# Tuning a nanobody against an AlpA family regulator

The target was a bacterial transcriptional regulator of the AlpA family. The nanobody's site ran from the target's N-terminal segment across a hydrophobic patch on its strands to the edge of a helix.

Target sequence: MTDTFLRLPKVKQRTGFGRSQIYLLIKQGKFPKQIHIGPNSVAWLDSEVSEWMKERIRLSRNNDTLGQG

Starting nanobody: ELQLVESGGGLVQAGGSLTVSCAASGFTFSNSALGWSRQAPGKERELVAAITGSGDTLYADTVKGRFTISRDNAKNTLYLQMNSLKPEDTAMYYCAKLDVRYSGQKDYWGQGTQVTVSG

The predicted pose of the binder on its target:
């Protein structure tokens, strides 16, 4: 699998979250931090966003189906 | 121990070219996202180029088309080829490991190598 840099529009598309929600999660340590490049540009590693999404899905489904704690 | 050691800096005339190198050790180089940052006197440190483990690249607009980041996984070495250099490119250049935040650690960078572009 090829790792790539994602810009905010793709991150929003992948996660279903808005800009404010993404940055709130980053402040809380609950989403991968952005890479700052240049004065006004940010990007994310696709591998980090994808791993975050897999873990979120795993936690949600485990809570729904089993309630395991 | 994680180490990043930059080399290849020097004095170059405007319009010239220079390649800086970063020797890396203490981590799995081929899986790591890496980059080059620079800091000019009185300015904040700025990431100018980045590369993923698989070779996708990202450039700041101020260097796009002039700078090329590359990696040699067999030698654990990161490169920055700088062409069409301008006096504004004068800075200390640092190699950086960008994906340490995934493990809860902050970015790492080395001691730097000075690039001076004379007009």
């Amino acid at each position: 699998m090829t790792d790539t840099f994602l810009r905010l529009p793709k991150v929003k598309q992948r996660t279903g979250f808005g800009r404010s929600q993404i940055y709130l999660l980053i402040k809380q340590g609950k989403f991968p931090k952005q890479i700052h490049i240049g004065p006004n540009s940010v990007a994310w590693l696709d591998s980090e966003v994808s791993e975050w999404m897999k873990e979120r899905i795993r936690l949600s489904r485990n809570n729904d189906t089993l309630g395991q704690g | 121990e994680l180490q990043l050691v930059e080399s290849g800096g020097g004095l170059v005339q405007a319009g010239g070219s220079l390649t800086v190198s970063c020797a890396a050790s203490g981590f799995t180089f081929s899986n790591s996202a890496l980059g080059w940052s620079r800091q000019a006197p009185g300015k904040e440190r700025e990431l100018v180029a980045a590369i993923t483990g698989s070779g996708d690249t990202l450039y700041a607009d101020t260097v796009k088309g002039r700078f090329t980041i590359s990696r040699d996984n067999a030698k654990n070495t990161l490169y920055l080829q700088m062409n069409s250099l301008k006096p504004e490119d004068t800075a200390m250049y640092y190699c950086a490991k960008l994906d340490v935040r995934y493990s809860g650690q902050k970015d790492y960078w080395g001691q730097g190598t000075q690039v001076t572009v004379s007009g």

Residues are numbered sequentially along each chain, not by an antibody scheme. At the start, the binder's CDR2 lay along target residues Thr2 to Phe5, its framework met target Ile37 and Gly38, and CDR1 touched target Leu45. CDR3 reached target Gln34 and Glu48.

Every structure and effect on binding described here was computed, not measured in an experiment. Each trial applied one or more swaps to the running best, initially the starting nanobody.

## CDR3 and the hydrophobic patch

Trial 1 was A50S/R101G/Y102F. Binder Ala50 had rested on target Phe5, Arg101 had hydrogen-bonded to the backbone of target Gln34, and Tyr102 had leaned on target Glu48. The variant scored far below the running best. It could not be placed reliably on the target, so neither the responsible swap nor the cause could be identified.

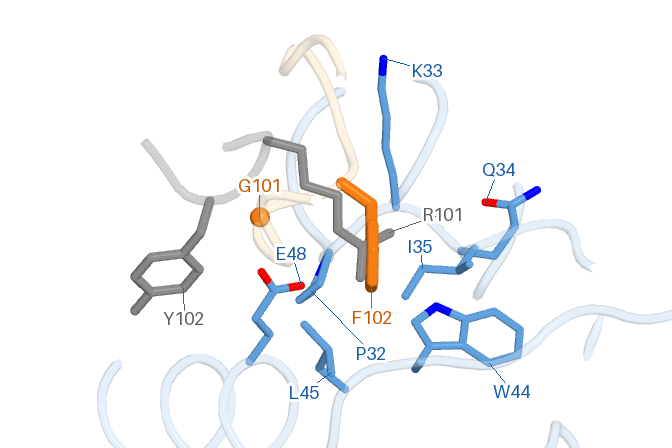
Y102F and R101G overlaid on the earlier pose, with old side chains gray, new ones orange and target residues, including Gln34 and Glu48, blue. Here and below, any dashes link polar atoms that lie close in one sampled model; the text counts only contacts that most of the models share.

Trial 2, L58V/Y59L/Y102H, changed a leucine lying against target Phe5 and Ile37, a tyrosine grazing Ile37, and the tyrosine beside target Glu48. It scored about level with the running best and was not kept. Val58 retained both hydrophobic partners, suggesting that a smaller aliphatic side chain could serve. Leu59 stayed peripheral, His102 made no lasting contact, and binder Asp99 came near the similarly charged Glu48.

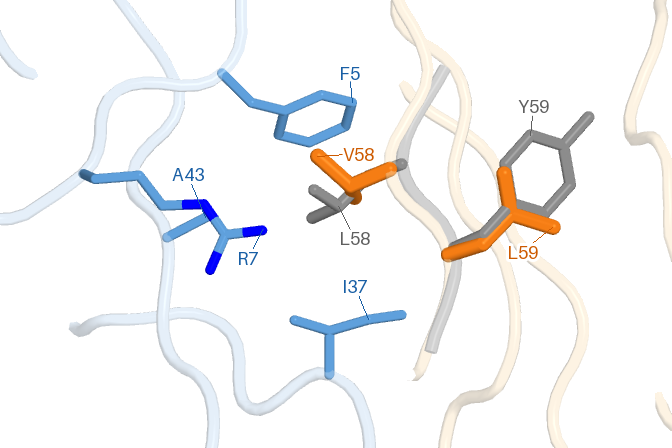
L58V and Y59L beside target Phe5, Arg7, Ile37 and Ala43.

In trial 3, S103R replaced a CDR3 serine that had no stable partner on the target. The swap was expected to help binding, and the variant became the running best. Arg103 had no stable partner either, but binder Tyr102 gained contact with target Trp52. The benefit may have been indirect, through a shift in the loop.

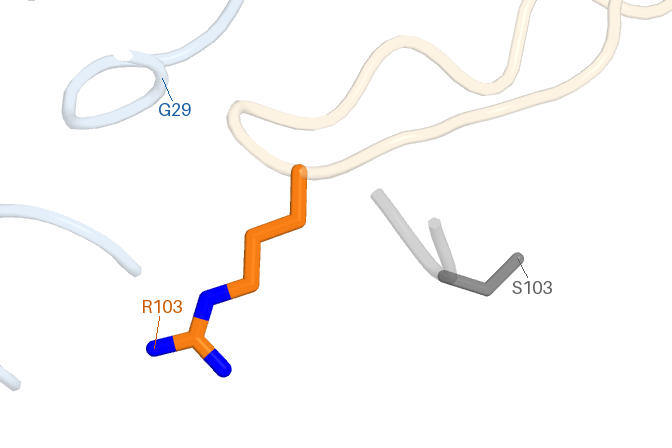
S103R near target Gly29, with the old binder overlaid on the new pose.

Trial 4 introduced L58Y/V100E. Binder Leu58 had touched target Phe5 and Ile37, while Val100 had met target Lys33 and hydrogen-bonded through its backbone to target Glu48. The pair was expected to hurt greatly, and no dependable pose emerged. Tyrosine may have crowded the patch, or the new glutamate may have repelled Glu48.

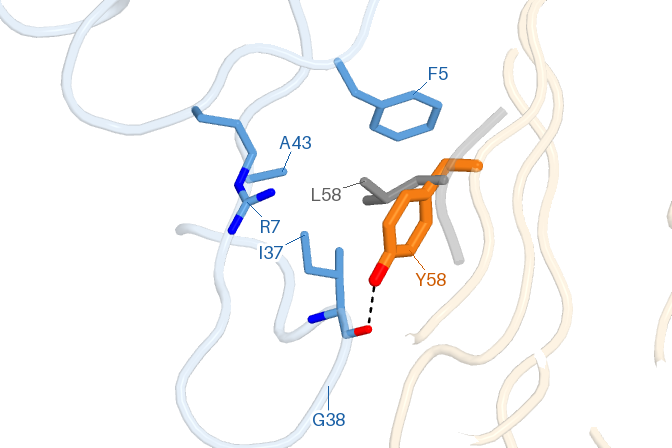
L58Y with target Phe5, Arg7, Ile37, Gly38 and Ala43.

## The target's N-terminal segment and helix edge

Trial 5 was T52H/Y102E. Binder Thr52 had nestled against target Asp3, Thr4 and Phe5, hydrogen-bonding to the Asp3 backbone, and Tyr102 had by then been touching target Gly29, Phe31, Pro32 and Trp52. This variant scored far below the running best. His52 kept its neighbors but lost the hydrogen bond, Glu102 held no contact, and binder Ser54 parted from target Thr2. Either swap could have caused the drop.

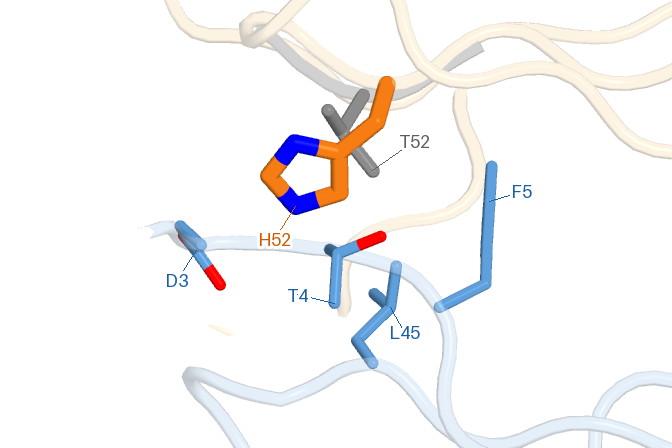
T52H against target Asp3, Thr4, Phe5 and Leu45.

R101K, in trial 6, exchanged an arginine that only brushed target Glu48 for another positive residue. Predicted binding hardly moved, and arginine stayed. Lys101 found no steady partner. Binder Val100 gained side contact with Glu48, while Tyr102 left target Phe31, Pro32 and Trp52, so those contacts were perhaps dispensable or easily offset.

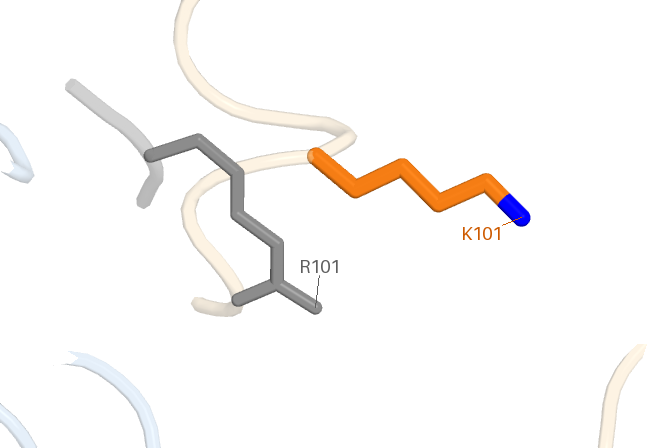
R101K, with the old binder overlaid on the new pose and no target residue near enough to draw.

## Around target Phe5 and Ile37

Trial 7 made the single swap L58F, at the leucine spanning target Phe5 and Ile37. It scored below the running best. The ring kept both partners and also reached target Arg7, Ser41 and Ala43, while binder Glu46 met target Gly38. Touching more residues does not guarantee a better fit, and the rigid ring probably suited this space less well than leucine.

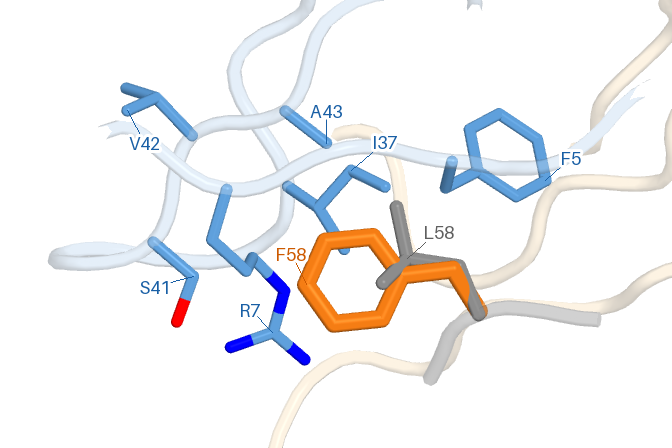
L58F among target Phe5, Arg7, Ile37, Ser41 and Ala43.

Trial 8, L58A/V100T, changed that same leucine and the valine next to target Lys33 and Glu48. Together the swaps were expected to hurt badly. Ala58 reached Phe5 but no longer Ile37. Thr100 traded the Lys33 contact for an added hydrogen bond to Glu48, and binder Tyr102 lost target Pro32. Reduced cover of hydrophobic Ile37 was a plausible cause, though neither swap was tested alone.

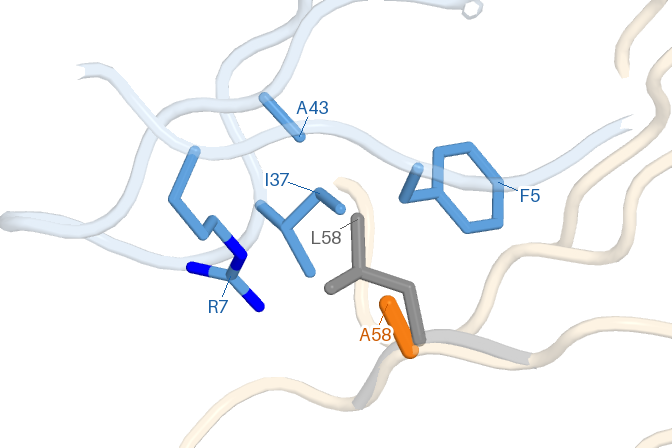
L58A facing target Phe5, Arg7, Ile37 and Ala43.

## CDR3 and target Glu48

In trial 9, V100S/Y102L replaced the valine beside target Lys33 and Glu48 and the tyrosine against target Gly29, Phe31, Pro32 and Trp52. The variant scored above the running best and took its place. Ser100 kept the backbone hydrogen bond to Glu48 and added one from its side chain. Leu102 had no settled contact, binder Asp99 approached Glu48, and binder Leu47 lost its backbone bond to target Gly38. A hydroxyl pairs well with a carboxylate, but threonine had made the same bond in trial 8, so that bond alone did not ensure a gain.

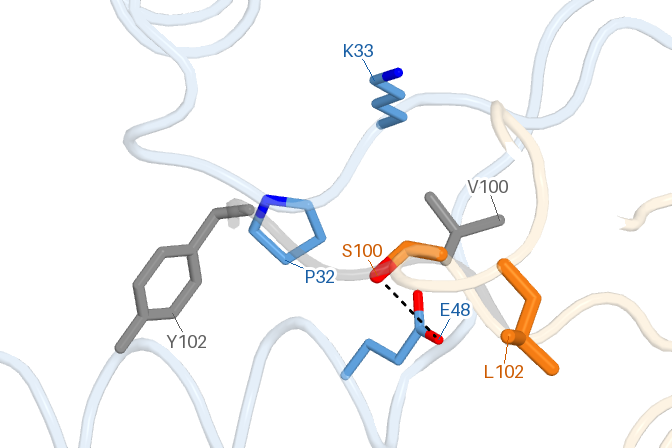
V100S and Y102L near target Pro32, Lys33 and Glu48, with the old binder overlaid on the new pose.

Trial 10 was L58I/R103Y. Binder Leu58 still covered target Phe5 and Ile37, and in the new running best Arg103 formed a salt bridge with target Glu48 and a hydrogen bond to the target's Lys33 backbone. The combination was expected to hurt. Ile58 preserved leucine's contacts, whereas Tyr103 kept none of arginine's, pointing to the loss of arginine as the likelier cause.

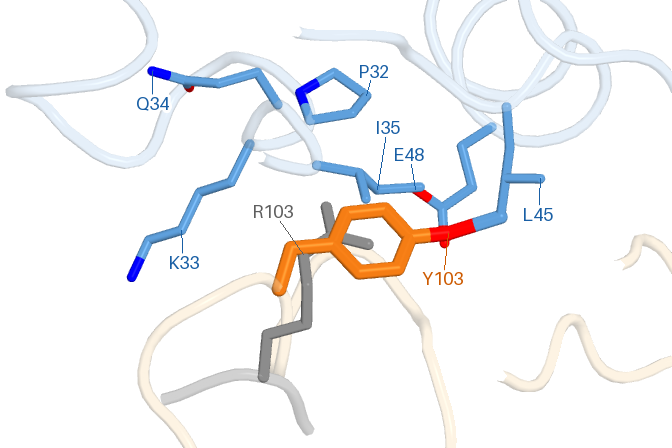
R103Y with target residues including Lys33, Ile35 and Glu48.

Trial 11, A50F/R103F, placed phenylalanines where a small alanine had touched target Phe5 and where the arginine had paired with target Glu48. It scored far below the running best. Phe50 still met Phe5, but Phe103 was disengaged, binder Ser100 lost its side-chain bond to Glu48, and Asp99 moved away from that acid. The missing salt bridge probably mattered, and bulk at position 50 may have added to the cost.

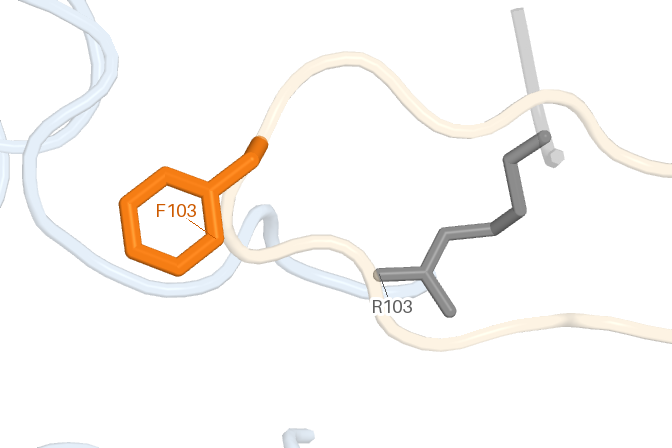
R103F, with the old binder overlaid on the new pose and no target residue within drawing range.

Trial 12 tested S100H, at the serine whose backbone and hydroxyl both bonded to target Glu48. The result was roughly a tie, so serine remained. His100 kept the backbone bond, touched target Lys33 and Ile35, and hydrogen-bonded to the target backbone at Lys33 and Gln34. Binder Leu102 settled against target Lys30, Phe31 and Pro32. These additions may merely have compensated for the lost hydroxyl.

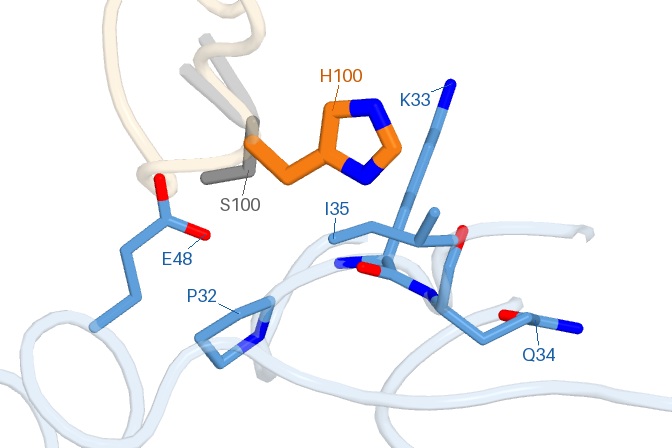
S100H beside target Pro32, Lys33, Gln34, Ile35 and Glu48.

## Around target Phe5 and Leu45

T52Q, in trial 13, lengthened the residue that lay along target Asp3 to Phe5 and bonded to the Asp3 backbone. By itself, this swap was expected to hurt severely. Gln52 bonded to the backbone of target Thr4 instead and reached target Leu45, while binder Leu98 met target Ile35. Threonine's short side chain apparently placed its hydroxyl in a way that a longer polar group could not imitate.

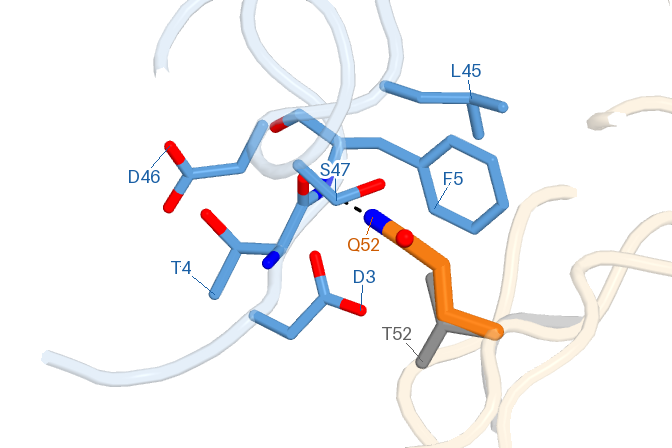
T52Q with target residues including Asp3, Thr4, Phe5 and Leu45.

Trial 14 combined A33V/L58I/D99G. Binder Ala33 had touched target Leu45, Leu58 had covered target Phe5 and Ile37, and Asp99 had sat near target Glu48. The variant scored above the running best, and all three swaps were carried forward. Val33 reached Phe5 as well as Leu45, Ile58 kept the same partners, and Gly99 had none. Binder Leu47 regained its bond to target Gly38 and Arg101 met target Pro32 and Lys33, although Ser100 lost its backbone bond to Glu48. Fuller hydrophobic packing and relief of charge repulsion were both plausible reasons, but could not be separated.

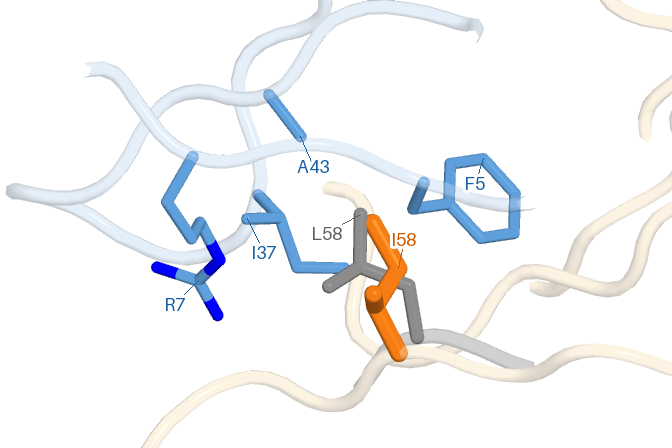
L58I against target Phe5, Arg7, Ile37 and Ala43.

## Along CDR2

Trial 15 was A50V/I58V/Y59E. Binder Ala50 had contacted target Phe5, Ile58 had spanned target Phe5 and Ile37, and Tyr59 had skimmed target Arg7 and Ile37. Little change in binding was expected, and the swaps were not kept. Val50 extended to Ile37, Val58 held both partners, and Glu59 stayed marginal. Binder Thr62 met target Pro39 as Leu47 lost Ile37, so packing seemed redistributed without net gain.

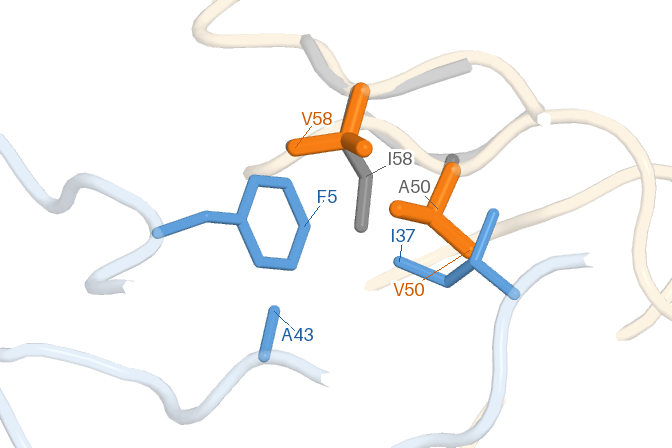
A50V and I58V beside target Phe5, Ile37 and Ala43.

Trial 16, T52Y/S100R, replaced the threonine bonded to the target's Asp3 backbone and the serine bonded to target Glu48. It scored far below the running best, with no trustworthy placement on the target. Tyrosine at position 52 fitted the earlier pattern of poorly tolerated larger residues, though the arginine could also have contributed.

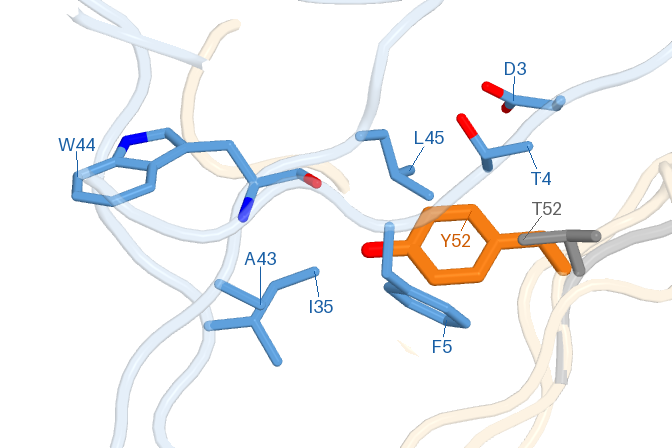
T52Y overlaid on the earlier pose, near target residues including Asp3, Thr4, Phe5 and Leu45.

In trial 17, T57V changed a threonine in only glancing contact with target Phe5. It scored on a par with the running best and was set aside. Valine made the same faint contact, suggesting that the hydroxyl here contributed little.

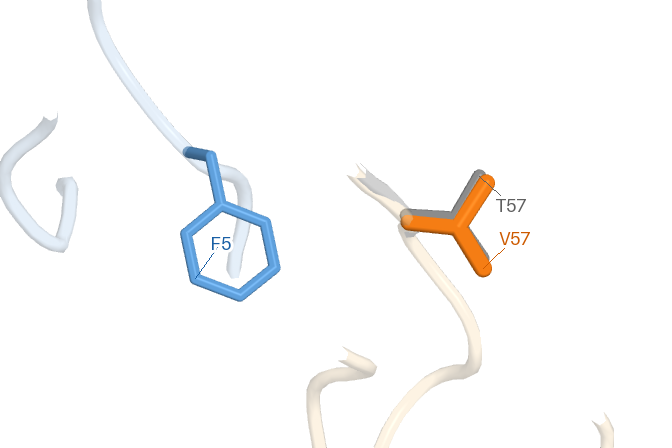
T57V next to target Phe5.

Trial 18 made the swap I58M, at the isoleucine resting on target Phe5 and Ile37. It was expected neither to help nor to hurt appreciably, and isoleucine stayed. Methionine kept both contacts and added target Ile35 and Ala43. Its flexible chain probably adapted to the patch more easily than phenylalanine's ring had.

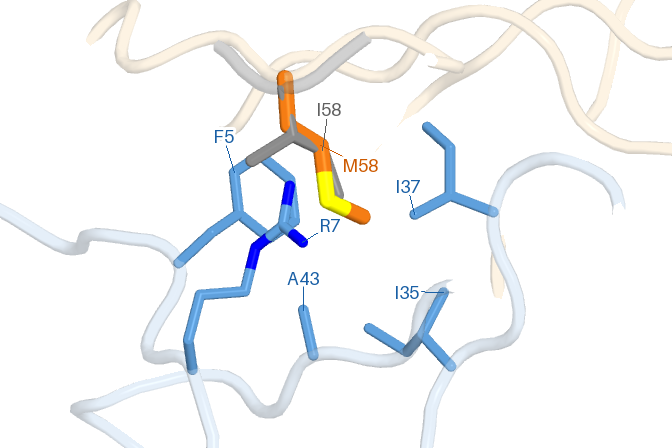
I58M among target Phe5, Arg7, Ile35, Ile37 and Ala43.

## The whole interface

The overall best design came from trial 14 and carried A33V/L58I/D99G/V100S/Y102L/S103R. It scored far above the starting nanobody, and its interface was predicted with confidence.

Final nanobody: ELQLVESGGGLVQAGGSLTVSCAASGFTFSNSVLGWSRQAPGKERELVAAITGSGDTIYADTVKGRFTISRDNAKNTLYLQMNSLKPEDTAMYYCAKLGSRLRGQKDYWGQGTQVTVSG

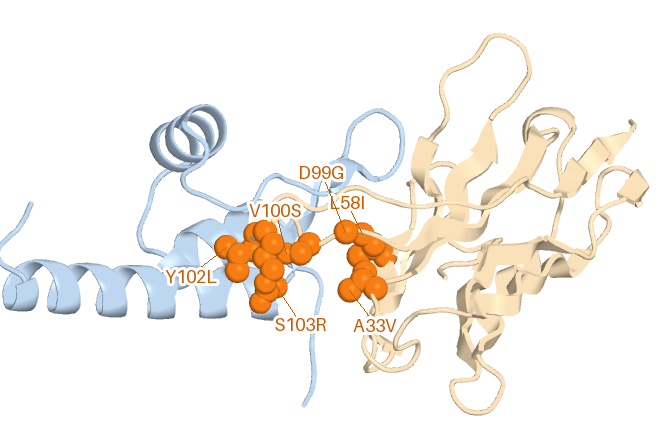
The final complex, with the target pale blue, the binder pale orange and side chains that differ from the start as orange spheres.

In the final model, binder Leu102 lay against target Pro32, Glu48, Glu51 and Trp52, and Arg103 formed its salt bridge with Glu51. Glu48 accepted hydrogen bonds from binder Ser100 and the backbones of Arg101 and Leu102. Because CDR3 contacts shifted between models, their details were less certain than those of CDR2.

Along the target's N-terminal backbone, the predictions favored short hydrogen-bonding side chains: binder Thr52, supported by Ser54 and Asp56, which were never varied. Over target Phe5, Ile37 and Leu45, they favored aliphatic residues, with valine at 33, alanine or valine at 50, and leucine, isoleucine, valine or methionine at 58, beside framework Leu47 and Ala60. Facing the acidic helix, they favored serine or histidine at 100 and arginine at 103.

The predictions argued most clearly against enlarging position 52 or putting an aromatic ring at 58. On the weaker evidence of combined swaps, they also disfavored alanine at 58, serine or phenylalanine at 50, aromatic residues at 103, and acidic CDR3 side chains near target Glu48.